# Reading the binding site on IcaR, one substitution at a time

The most distinctive residue of this site is a tryptophan, with leucines and a phenylalanine nearby and several lysines along the neighboring helices. It belongs to IcaR, a repressor of the biofilm operon icaADBC. A binder here has to suit both a greasy surface and a positively charged one. The binder was a small protein of 78 residues.

No binding was measured: every outcome below comes from a computed interface score, and the structures are predicted models too.

Target sequence: MGRNSLKEPRQKEIVKAFYKLAKKEGLENATFAKTAELIGITPGLIIHYFATKEHLIYALVEHILDKYLLIFQVPAAVEKDDSLSNLLRAIDNIFSHKWNTLFDDGVSYSCYALSFRNNIIMRKYKLLLDTLRKRLEELIVRCVEEGVLEVKDPSATADIIFIIADGAYYYLSLTDNKEEYLTKLAQYKQRAINLLNLPATVK

Starting binder sequence: EPVYLSKEDFEFLKSYRKKHSSYRNPPSKEARARMKAARKRNKGMTKKEQAEDLMDDIIDGLQRGEEVDFSELIDFLQ

Predicted complex (target, then binder):
């Protein structure tokens, strides 16, 4: 209790260490003791912040979801001359091998599986996924308002683009062939881009 | 040069994190700096590990209400 009250909270440090451990050994093998060892603290300090492994998993899910949300902040931070460039950059980030390698599929799917038995986790995932869809929809709407796209239903388009991306990563997580991975991901990205009905002068 | 979020996006992300985080406090700047320095002193950090730390630093800064420079993350993603 005392260290946290001294304005040097350890909660995020603990969650980040737990994530690293889960990446290396699997979520089921990640323990308070191993997490504490990784960052040089006692397991009792972890219990002070997270009464159970379940509470630490809630924080882990939030940590993962915060990273997903950051993917969409990059276009807003790199604002260019036009809305179409920002939209295409967001789609590039959604269908990006580099972004995907910053996440661990095993940990991500392990956490997602908990949503089927835990309404708190389910609602956290649903909120994030709806937020991502809304953010992509807003990028599409901006393009339509500026006259650079003619998308009839931006909400439905954003939804389907994420369905394509989710299905792509689900399937491609099962291959160790990098050439196949990159080739198919590019094909899936092109299918998503086709939903925008880009003018002939834009490829 | 430095790249920052718009005010609208900055306030959105800040509000989202406040409402949905189970964290009570992010690490202090001093604690984060000490951890970051320790990691850099440990040779062998891959570019991937550096990018992961950068993402964490960006998120922490945004939670503290700081304007955070995205340029290094953008460079990694290109």
């Amino acid at each position: 209790m005392g260290r946290n009250s001294l304005k040097e909270p350890r909660q995020k440090e603990i969650v980040k260490a737990f994530y690293k451990l889960a990446k290396k050994e699997g979520l089921e093998n990640a323990t308070f003791a191993k997490t504490a060892e990784l960052i040089g603290i006692t397991p009792g300090l972890i219990i002070h912040y997270f009464a159970t492994k379940e509470h630490l998993i809630y924080a882990l899910v939030e940590h993962i979801l915060d990273k997903y949300l950051l993917i969409f902040q990059v276009p807003a931070a790199v604002e260019k001359d036009d809305s179409l460039s920002n939209l295409l950059r967001a789609i590039d980030n959604i269908f990006s091998h580099k972004w995907n390698t910053l996440f661990d599929d095993g940990v991500s799917y392990s956490c997602y599986a908990l949503s089927f038995r835990n309404n708190i986790i389910m609602r956290k995932y649903k909120l994030l996924l709806d937020t991502l869809r809304k953010r992509l929809e807003e990028l599409i709407v901006r393009c339509v308002e500026e006259g650079v796209l003619e998308v009839k239903d931006p909400s439905a388009t954003a939804d389907i683009i994420f369905i394509i991306a989710d299905g792509a990563y689900y399937y491609l997580s099962l291959t160790d062939n990098k050439e196949e991975y990159l080739t198919k991901l590019a094909q899936y990205k092109q299918r998503a881009i086709n939903l925008l009905n880009l003018p002939a002068t834009v490829k | 040069e430095p790249v920052y979020l718009s005010k609208e996006d900055f306030e959105f992300l800040k509000s989202y994190r406040k409402k949905h985080s189970s964290y009570r406090n992010p690490p202090s700047k001093e604690a984060r700096a000490r951890m970051k320095a320790a990691r850099k002193r440990n040779k062998g950090m891959t570019k991937k590990e550096q990018a992961e730390d950068l993402m964490d630093d960006i998120i922490d800064g945004l939670q503290r209400g700081e304007e955070v420079d995205f340029s290094e993350l953008i460079d990694f993603l290109q």

The tryptophan is target Trp99, near target Leu70, Leu102 and Phe103. The lysines include target Lys12, Lys16 and Lys67. In the starting model, binder helices 1, 3 and 4 supplied most of the contacts. Each candidate below was built on the current lead, meaning the best design up to that point. All substitutions are in the binder.

## 1. Phe12→Leu, Ser21→Arg, Phe70→Leu, Phe76→Trp

Phe12, in helix 1, packed on target Arg135, and Ser21, in the next loop, only grazed target Glu62. In helix 4, Phe70 covered target Leu70, Gln73 and Val74. Phe76 packed on target Leu102, while its backbone hydrogen-bonded to target Lys98.

The candidate scored level with the starting design, which remained the current lead. Leu12 and Arg21 had no lasting contact, and Leu70 reached only target Pro75. Trp76 kept the backbone hydrogen bond and packed on target Lys98 and Leu102. Perhaps the larger aromatic surface at 76 offset what was lost elsewhere.

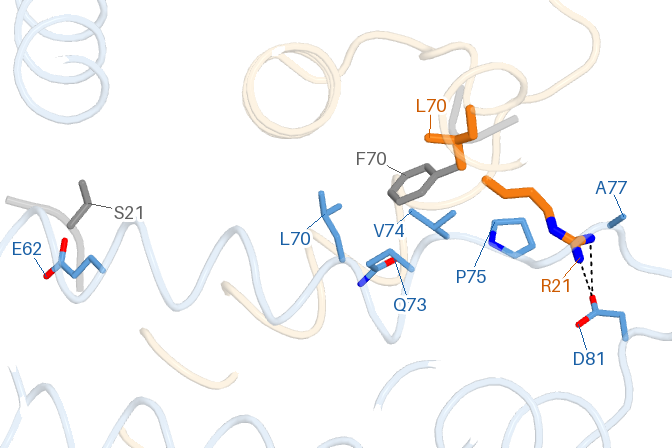
Close-up of Phe70→Leu and Ser21→Arg, with the old side chains gray, the new ones orange and target residues, including Leu70, Val74 and Pro75, blue. Only one of the repeated predictions is pictured each time, with dashes for its possible hydrogen bonds; some don't hold up in repeat predictions, and the text doesn't count them.

## 2. Tyr4→Leu

Tyr4 sat in the loop before helix 1 and had no steady contact with the target.

This single substitution was predicted to strengthen binding, and the candidate became the current lead. Leu4 touched nothing on the target either, and with a shift in the pose, binder Tyr16 lost its packing on target Leu69. The contacts do not explain the gain.

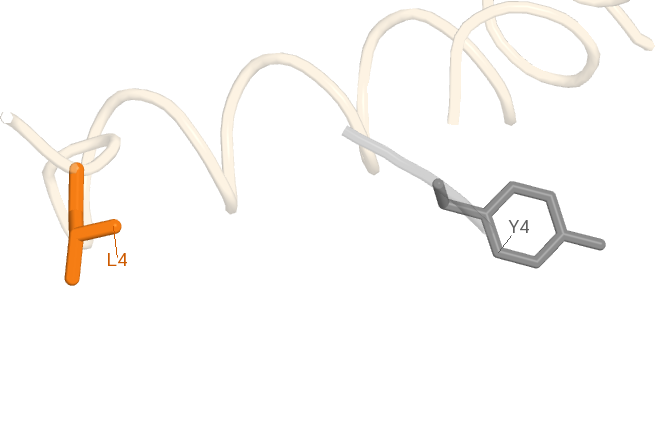
Close-up of Tyr4→Leu, with the old binder laid onto the new pose; no target residue is close enough to be drawn.

## 3. Leu4→Tyr, Leu77→Ile

The first substitution restored the original tyrosine at a position without target contacts. The second fell near the end of helix 4, where Leu77 packed on target Lys98 and Trp99.

The pair was expected to be a weaker binder, so the current lead stayed. The model gave no dependable placement for either new side chain. Leucine and isoleucine are both greasy and equal in size, so nothing obvious accounts for the drop.

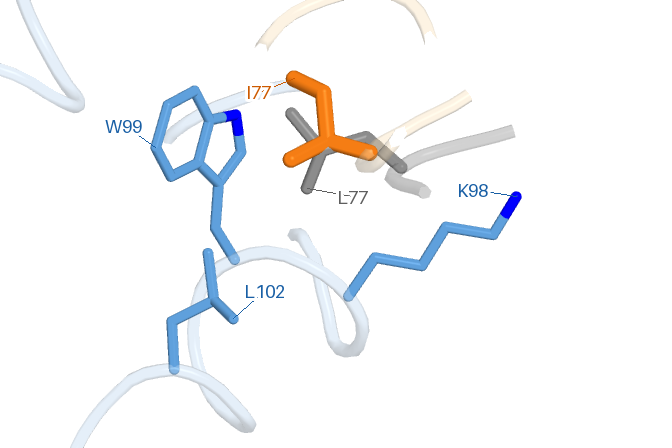
Close-up of Leu77→Ile, with target Lys98, Trp99 and Leu102 drawn.

## 4. Asp56→Glu

Asp56, in the middle of helix 3, packed on target Lys16 and formed a salt bridge with target Lys67.

Though the charge was unchanged, this lone substitution was disfavored by the calculation and was not carried forward. Glu56 kept both contacts and added a hydrogen bond to target His63, but the pose shifted. Glutamate's extra length may fit this spot less well, though the contacts alone do not show why.

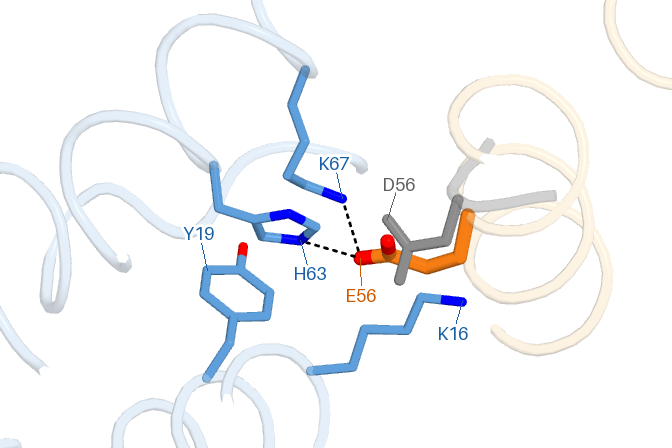
Close-up of Asp56→Glu, with target Lys16, Tyr19, His63 and Lys67 drawn.

## 5. Met55→Thr, Asp60→Tyr, Gln63→Glu, Phe70→Ile

Three of these lay in helix 3. Met55 packed on target Lys67, Leu70, Leu102 and Phe103; Asp60 made a salt bridge with target Lys16; and Gln63 hydrogen-bonded to target Lys12 and Asp66. Phe70, in helix 4, packed on target Val74.

Together they were computed to be strongly unfavorable, and the current lead stood. The new side chains could not be placed reliably. Threonine is smaller and more polar than methionine, which may have left the greasy patch poorly covered, but the four effects cannot be separated.

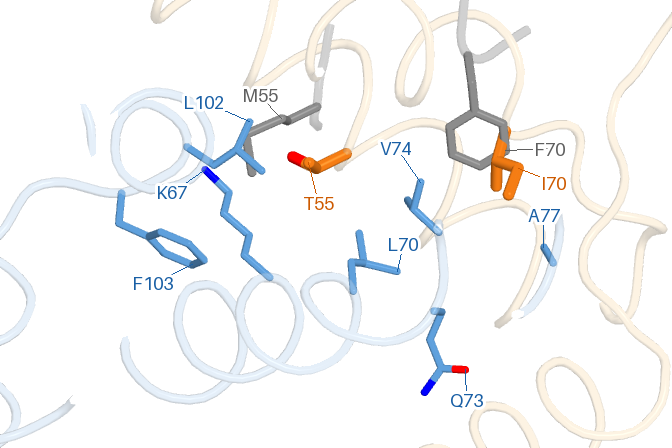
Close-up of Met55→Thr and Phe70→Ile, with target residues including Leu70, Val74, Leu102 and Phe103 drawn.

## 6. Asp9→Trp, Lys48→His, Ile58→Phe, Gln63→Trp

Asp9, in helix 1, had no steady partner in this lead. In helix 3, Lys48 packed on target Thr101 and its side chain hydrogen-bonded to that residue's backbone. Ile58 brushed target Leu70, and Gln63 held its hydrogen bonds to target Lys12 and Asp66.

The candidate scored below the current lead, which was kept. None of the four replacements had a trustworthy position. One possible cause is that tryptophan at 63 is a poor substitute for a polar side chain between two charged residues.

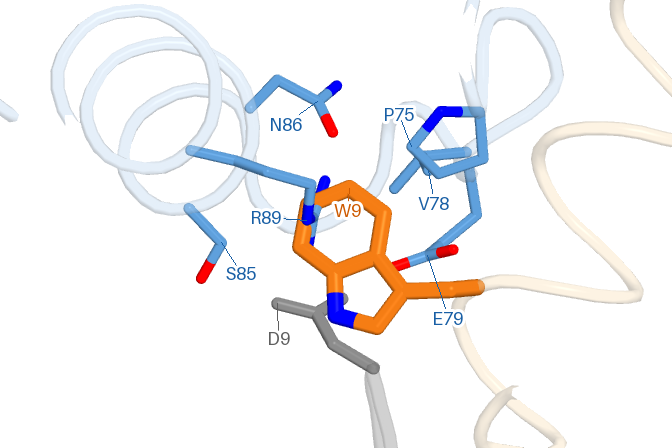
Close-up of Asp9→Trp, with the variant laid onto the earlier design's pose and target residues including Pro75, Glu79 and Arg89 drawn.

## 7. Pro26→Ala, Leu77→Ile

Pro26, in the loop between helices 1 and 2, touched nothing on the target. Leu77 again packed on target Lys98 and Trp99.

The calculation saw essentially no difference, and the current lead was retained. Ala26 also made no contact. Ile77 still packed on target Trp99 but not Lys98, and the backbone hydrogen bond from binder Phe76 to target Lys98 disappeared. Keeping a greasy side chain against the tryptophan may have limited the cost.

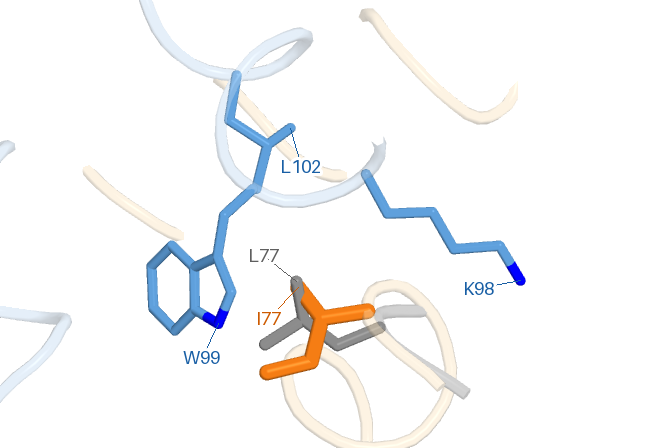
Close-up of Leu77→Ile, with target Lys98, Trp99 and Leu102 drawn.

## 8. Ala51→Tyr, Gln63→His

Ala51, in helix 3, made slight contact with target Leu102. Gln63, near that helix's end, hydrogen-bonded to target Lys12 and Asp66.

This pair was predicted to weaken binding, leaving the current lead in place. Despite its size, Tyr51 gained no more than a slight touch on target Leu102. His63 kept the hydrogen bond to target Lys12 but lost the one to Asp66, which may have contributed in this pose.

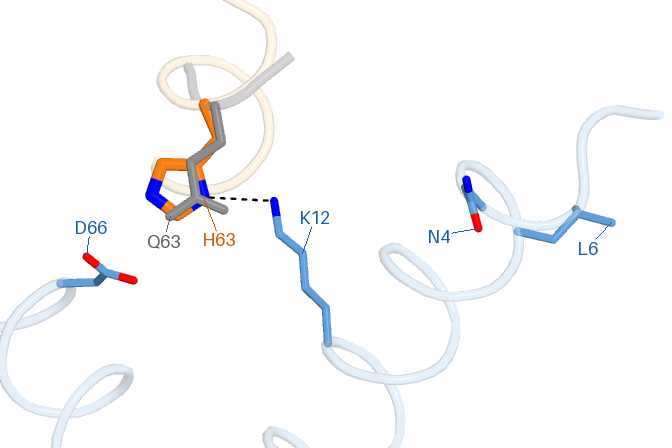
Close-up of Gln63→His, with target Asn4, Leu6, Lys12 and Asp66 drawn.

## 9. Val3→Ile, Lys48→His, Met55→Glu, Phe70→Thr

Val3, near the start of the chain, had no steady contact. Lys48 packed on target Thr101 and hydrogen-bonded to its backbone, Met55 covered target Lys67, Leu70, Leu102 and Phe103, and Phe70 packed on target Val74.

The set was expected to be a far weaker binder and was dropped. No reliable pose emerged for the new residues. Glutamate's charge could suit target Lys67 but not the nonpolar residues beside it, a plausible part of the loss.

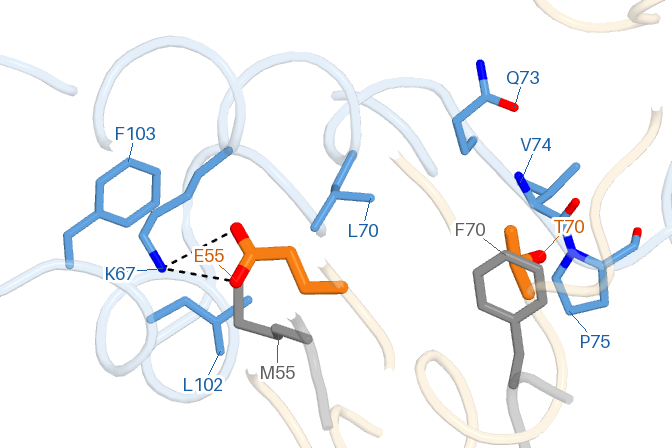
Close-up of Met55→Glu and Phe70→Thr, with target residues including Lys67, Leu70, Val74, Leu102 and Phe103 drawn.

## 10. Leu13→Trp, Leu77→Ile

Leu13, in helix 1, had no steady contact, while Leu77 packed on target Lys98 and Trp99.

The calculation favored this pair, which became the current lead. Trp13 packed on target Leu69 and Leu70, and Ile77 stayed against target Trp99. In the shifted pose, binder Asp9 also formed a salt bridge with target Arg135, while Met55 lost target Phe103. Trp13's large aromatic surface probably helped, though neither substitution was tested alone.

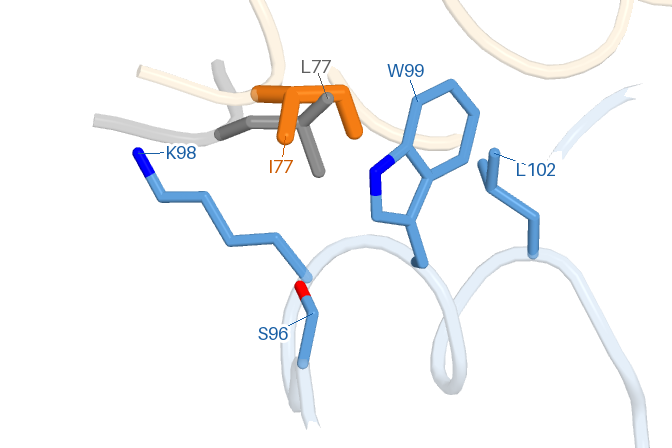
Close-up of Leu77→Ile, with target Ser96, Lys98, Trp99 and Leu102 drawn.

## 11. Leu4→Tyr, Lys19→Glu, Glu52→His, Arg64→Leu

Leu4 barely met target Pro75, and neither Lys19, in helix 1, nor Arg64, at the end of helix 3, had a steady contact. Glu52, in helix 3, formed a salt bridge with target Lys23.

The candidate scored above its predecessor and was carried forward as the current lead. Tyr4 still only grazed target Pro75, and Glu19 and Leu64 contacted nothing. His52 gave up the salt bridge but hydrogen-bonded to target Lys67 and to the backbone of target Leu102, and packed on target Leu102 and Phe103. Its mix of polar and aromatic character may suit this spot.

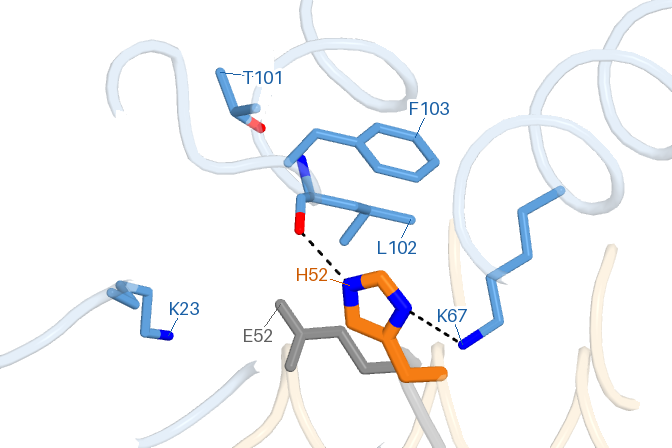
Close-up of Glu52→His, with target Lys23, Lys67, Thr101, Leu102 and Phe103 drawn.

## 12. Pro26→Ala, Lys48→Arg

Pro26 remained clear of the target. Lys48 hydrogen-bonded to the backbone of target Thr101 and packed on target Leu102.

The combination was computed to be unfavorable, so the current lead did not change. Arg48 kept the hydrogen bond but not the packing. Elsewhere, binder His52 lost target Phe103 and Asp53 lost its salt bridge with target Lys16. These losses may outweigh a new salt bridge from binder Glu8 to target Arg135.

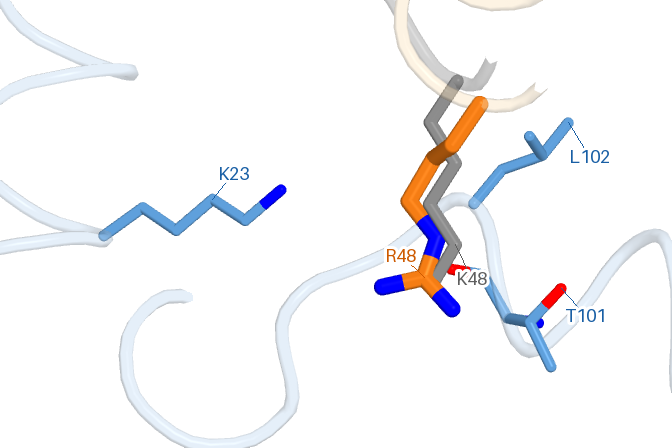
Close-up of Lys48→Arg, with target Lys23, Thr101 and Leu102 drawn.

## 13. Asp9→Glu, Ser22→Pro, His52→Asp, Ile77→Leu

Asp9 hydrogen-bonded to target Gln73 and formed a salt bridge with target Arg135. Ser22, in the loop after helix 1, hydrogen-bonded to target Glu62 through both backbone and side chain, and to target Lys124. His52 held target Lys67, Leu102 and Phe103, and Ile77 packed on target Lys98, Trp99 and Leu102.

The calculation disfavored the set, and the current lead survived. Glu9 kept the salt bridge with target Arg135, Pro22 merely grazed its old partners, Asp52 paired with target Lys16 and Lys67, and Leu77 held only target Trp99. Proline lacks serine's polar side chain, which may account for part of the decline.

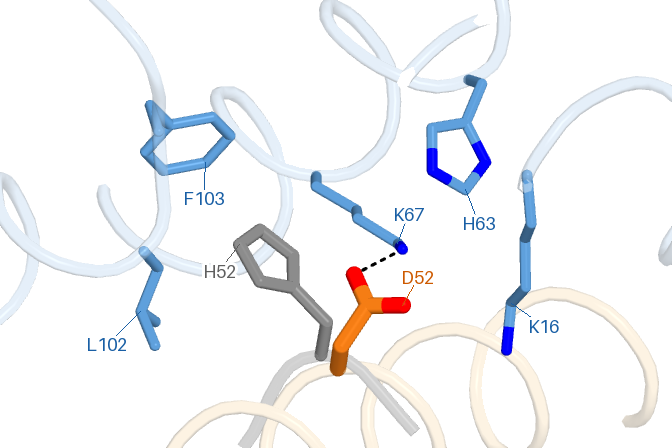
Close-up of His52→Asp, with target Lys16, His63, Lys67, Leu102 and Phe103 drawn.

## 14. Met45→Lys, Gln63→Asp

Neither Met45, in the loop before helix 3, nor Gln63 had a steady contact in this lead.

The pair was predicted to weaken binding severely and was set aside. Lys45 touched nothing, and Asp63 just brushed target Lys12. Binder Asp60 gained a salt bridge with target Lys16 as Asp53 lost its own. Such modest exchanges do not explain so large a drop.

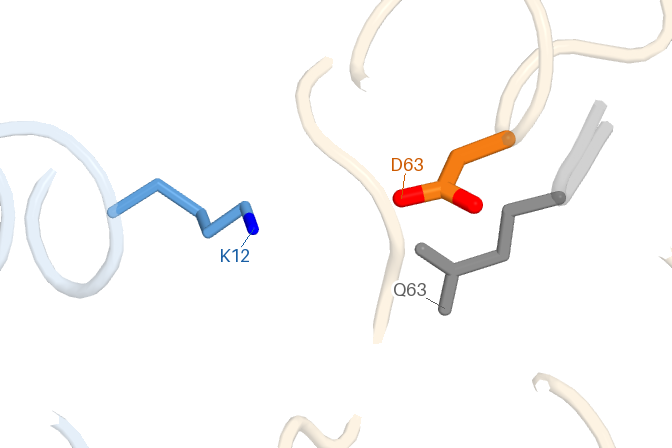
Close-up of Gln63→Asp, with target Lys12 drawn.

## 15. Arg34→Glu, Met55→Ala

Arg34, in helix 2, lightly touched target Ser5 and Leu6. Met55 packed on target Lys67, Leu70 and Ile71.

The candidate scored far below the current lead, which stayed. Glu34 had no steady contact, and Ala55 reached only target Leu102. Binder Lys48 also lost its contacts with target Thr101 and Leu102. Alanine's small side chain probably covers too little greasy surface, although Arg34→Glu may share the blame.

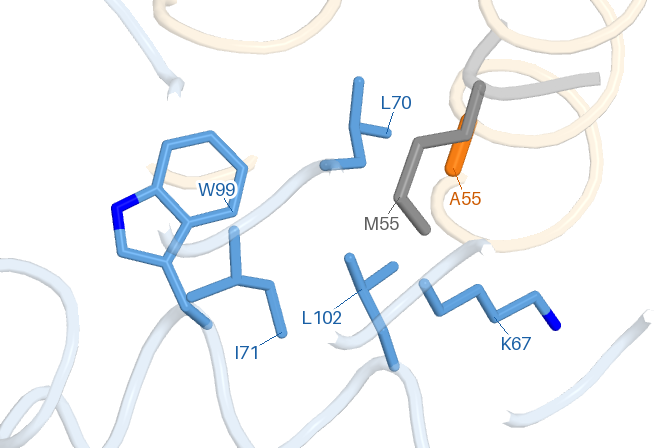
Close-up of Met55→Ala, with target Lys67, Leu70, Ile71, Trp99 and Leu102 drawn.

## 16. Lys48→Arg, Gln63→Asp

Lys48 hydrogen-bonded to the backbone of target Thr101 and packed on target Leu102; Gln63 had no steady contact.

Binding was predicted to strengthen, making this the current lead. Arg48 kept both contacts, despite lying near the like-charged target Lys23. Asp63 touched nothing directly. Binder Tyr16 gained packing on target Thr131, while Ser22 lost target Lys124. The retained packing at 48 may have helped, but the contacts do not settle the cause.

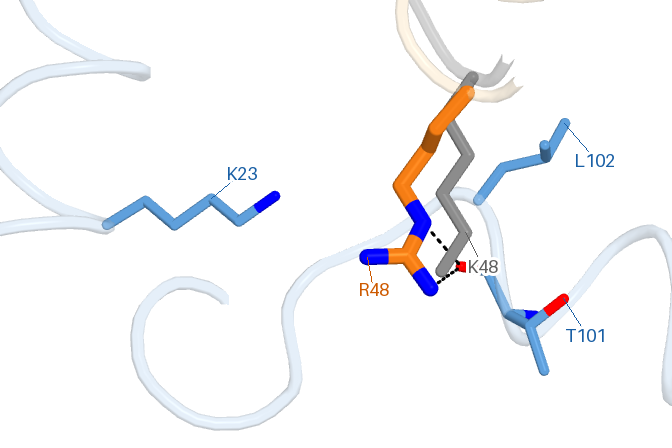
Close-up of Lys48→Arg, with target Lys23, Thr101 and Leu102 drawn.

## 17. His52→Lys, Phe70→Asp

His52 hydrogen-bonded to target Lys67 and the backbone of target Leu102, and packed on target Leu102 and Phe103. Phe70 packed on target Leu70, Val74 and Pro75.

This pair was computed to be highly unfavorable, and the current lead was kept. Neither new side chain had a dependable position. Aspartate would put a charge where phenylalanine had met nonpolar residues, a likely contributor.

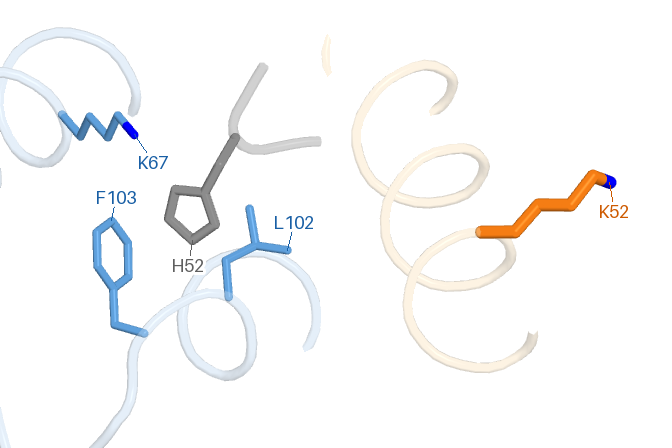
Close-up of His52→Lys, with the variant laid onto the earlier design's pose and target Lys67, Leu102 and Phe103 drawn.

## The best design

The overall best was candidate 16, predicted to bind far more strongly than the starting design. It differed by Leu13→Trp, Lys19→Glu, Lys48→Arg, Glu52→His, Gln63→Asp, Arg64→Leu and Leu77→Ile; position 4 was tyrosine again.

Final binder sequence: EPVYLSKEDFEFWKSYRKEHSSYRNPPSKEARARMKAARKRNKGMTKREQAHDLMDDIIDGLDLGEEVDFSELIDFIQ

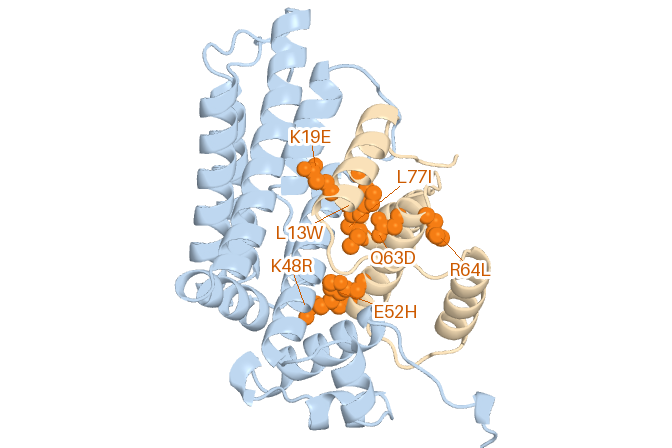
The whole final complex, with the target pale blue, the binder pale orange and the side chains that differ from the start shown as orange spheres.

## What this target wants from a binder

The predictions favored greasy side chains over the nonpolar patch. Position 55 kept its methionine: threonine, glutamate and alanine each appeared in sharply weaker candidates, always with other changes. Position 70 favored phenylalanine over isoleucine, threonine or aspartate, with the same caution, while leucine appeared in a candidate that broke even. Tryptophan at 13 covered target Leu69 and Leu70. At 77, either leucine or isoleucine could pack on target Trp99, and the results depended on the accompanying changes.

Near the target's lysines and arginines, the predictions favored acids: binder Asp9 paired with target Arg135, and binder Asp53, Asp56 and Asp60 with target Lys12, Lys16 or Lys67. Where the target itself is acidic, a basic side chain fits, as with binder Arg17 and target Asp66. Length mattered at 56, where glutamate alone lowered the prediction.

Position 52 favored histidine, which combined polar and aromatic contacts; aspartate and lysine there came in weaker candidates. Position 48 favored a long, positive side chain reaching the backbone of target Thr101. Arginine's result varied with its partner, as did that of aspartate at 63.

The changes to avoid, on these predictions, are small or charged residues at 55, a charge at 70, and proline at 22, where serine bonded with target Glu62. Most of these lessons come from combined substitutions, so they are leads for single-change tests rather than settled rules.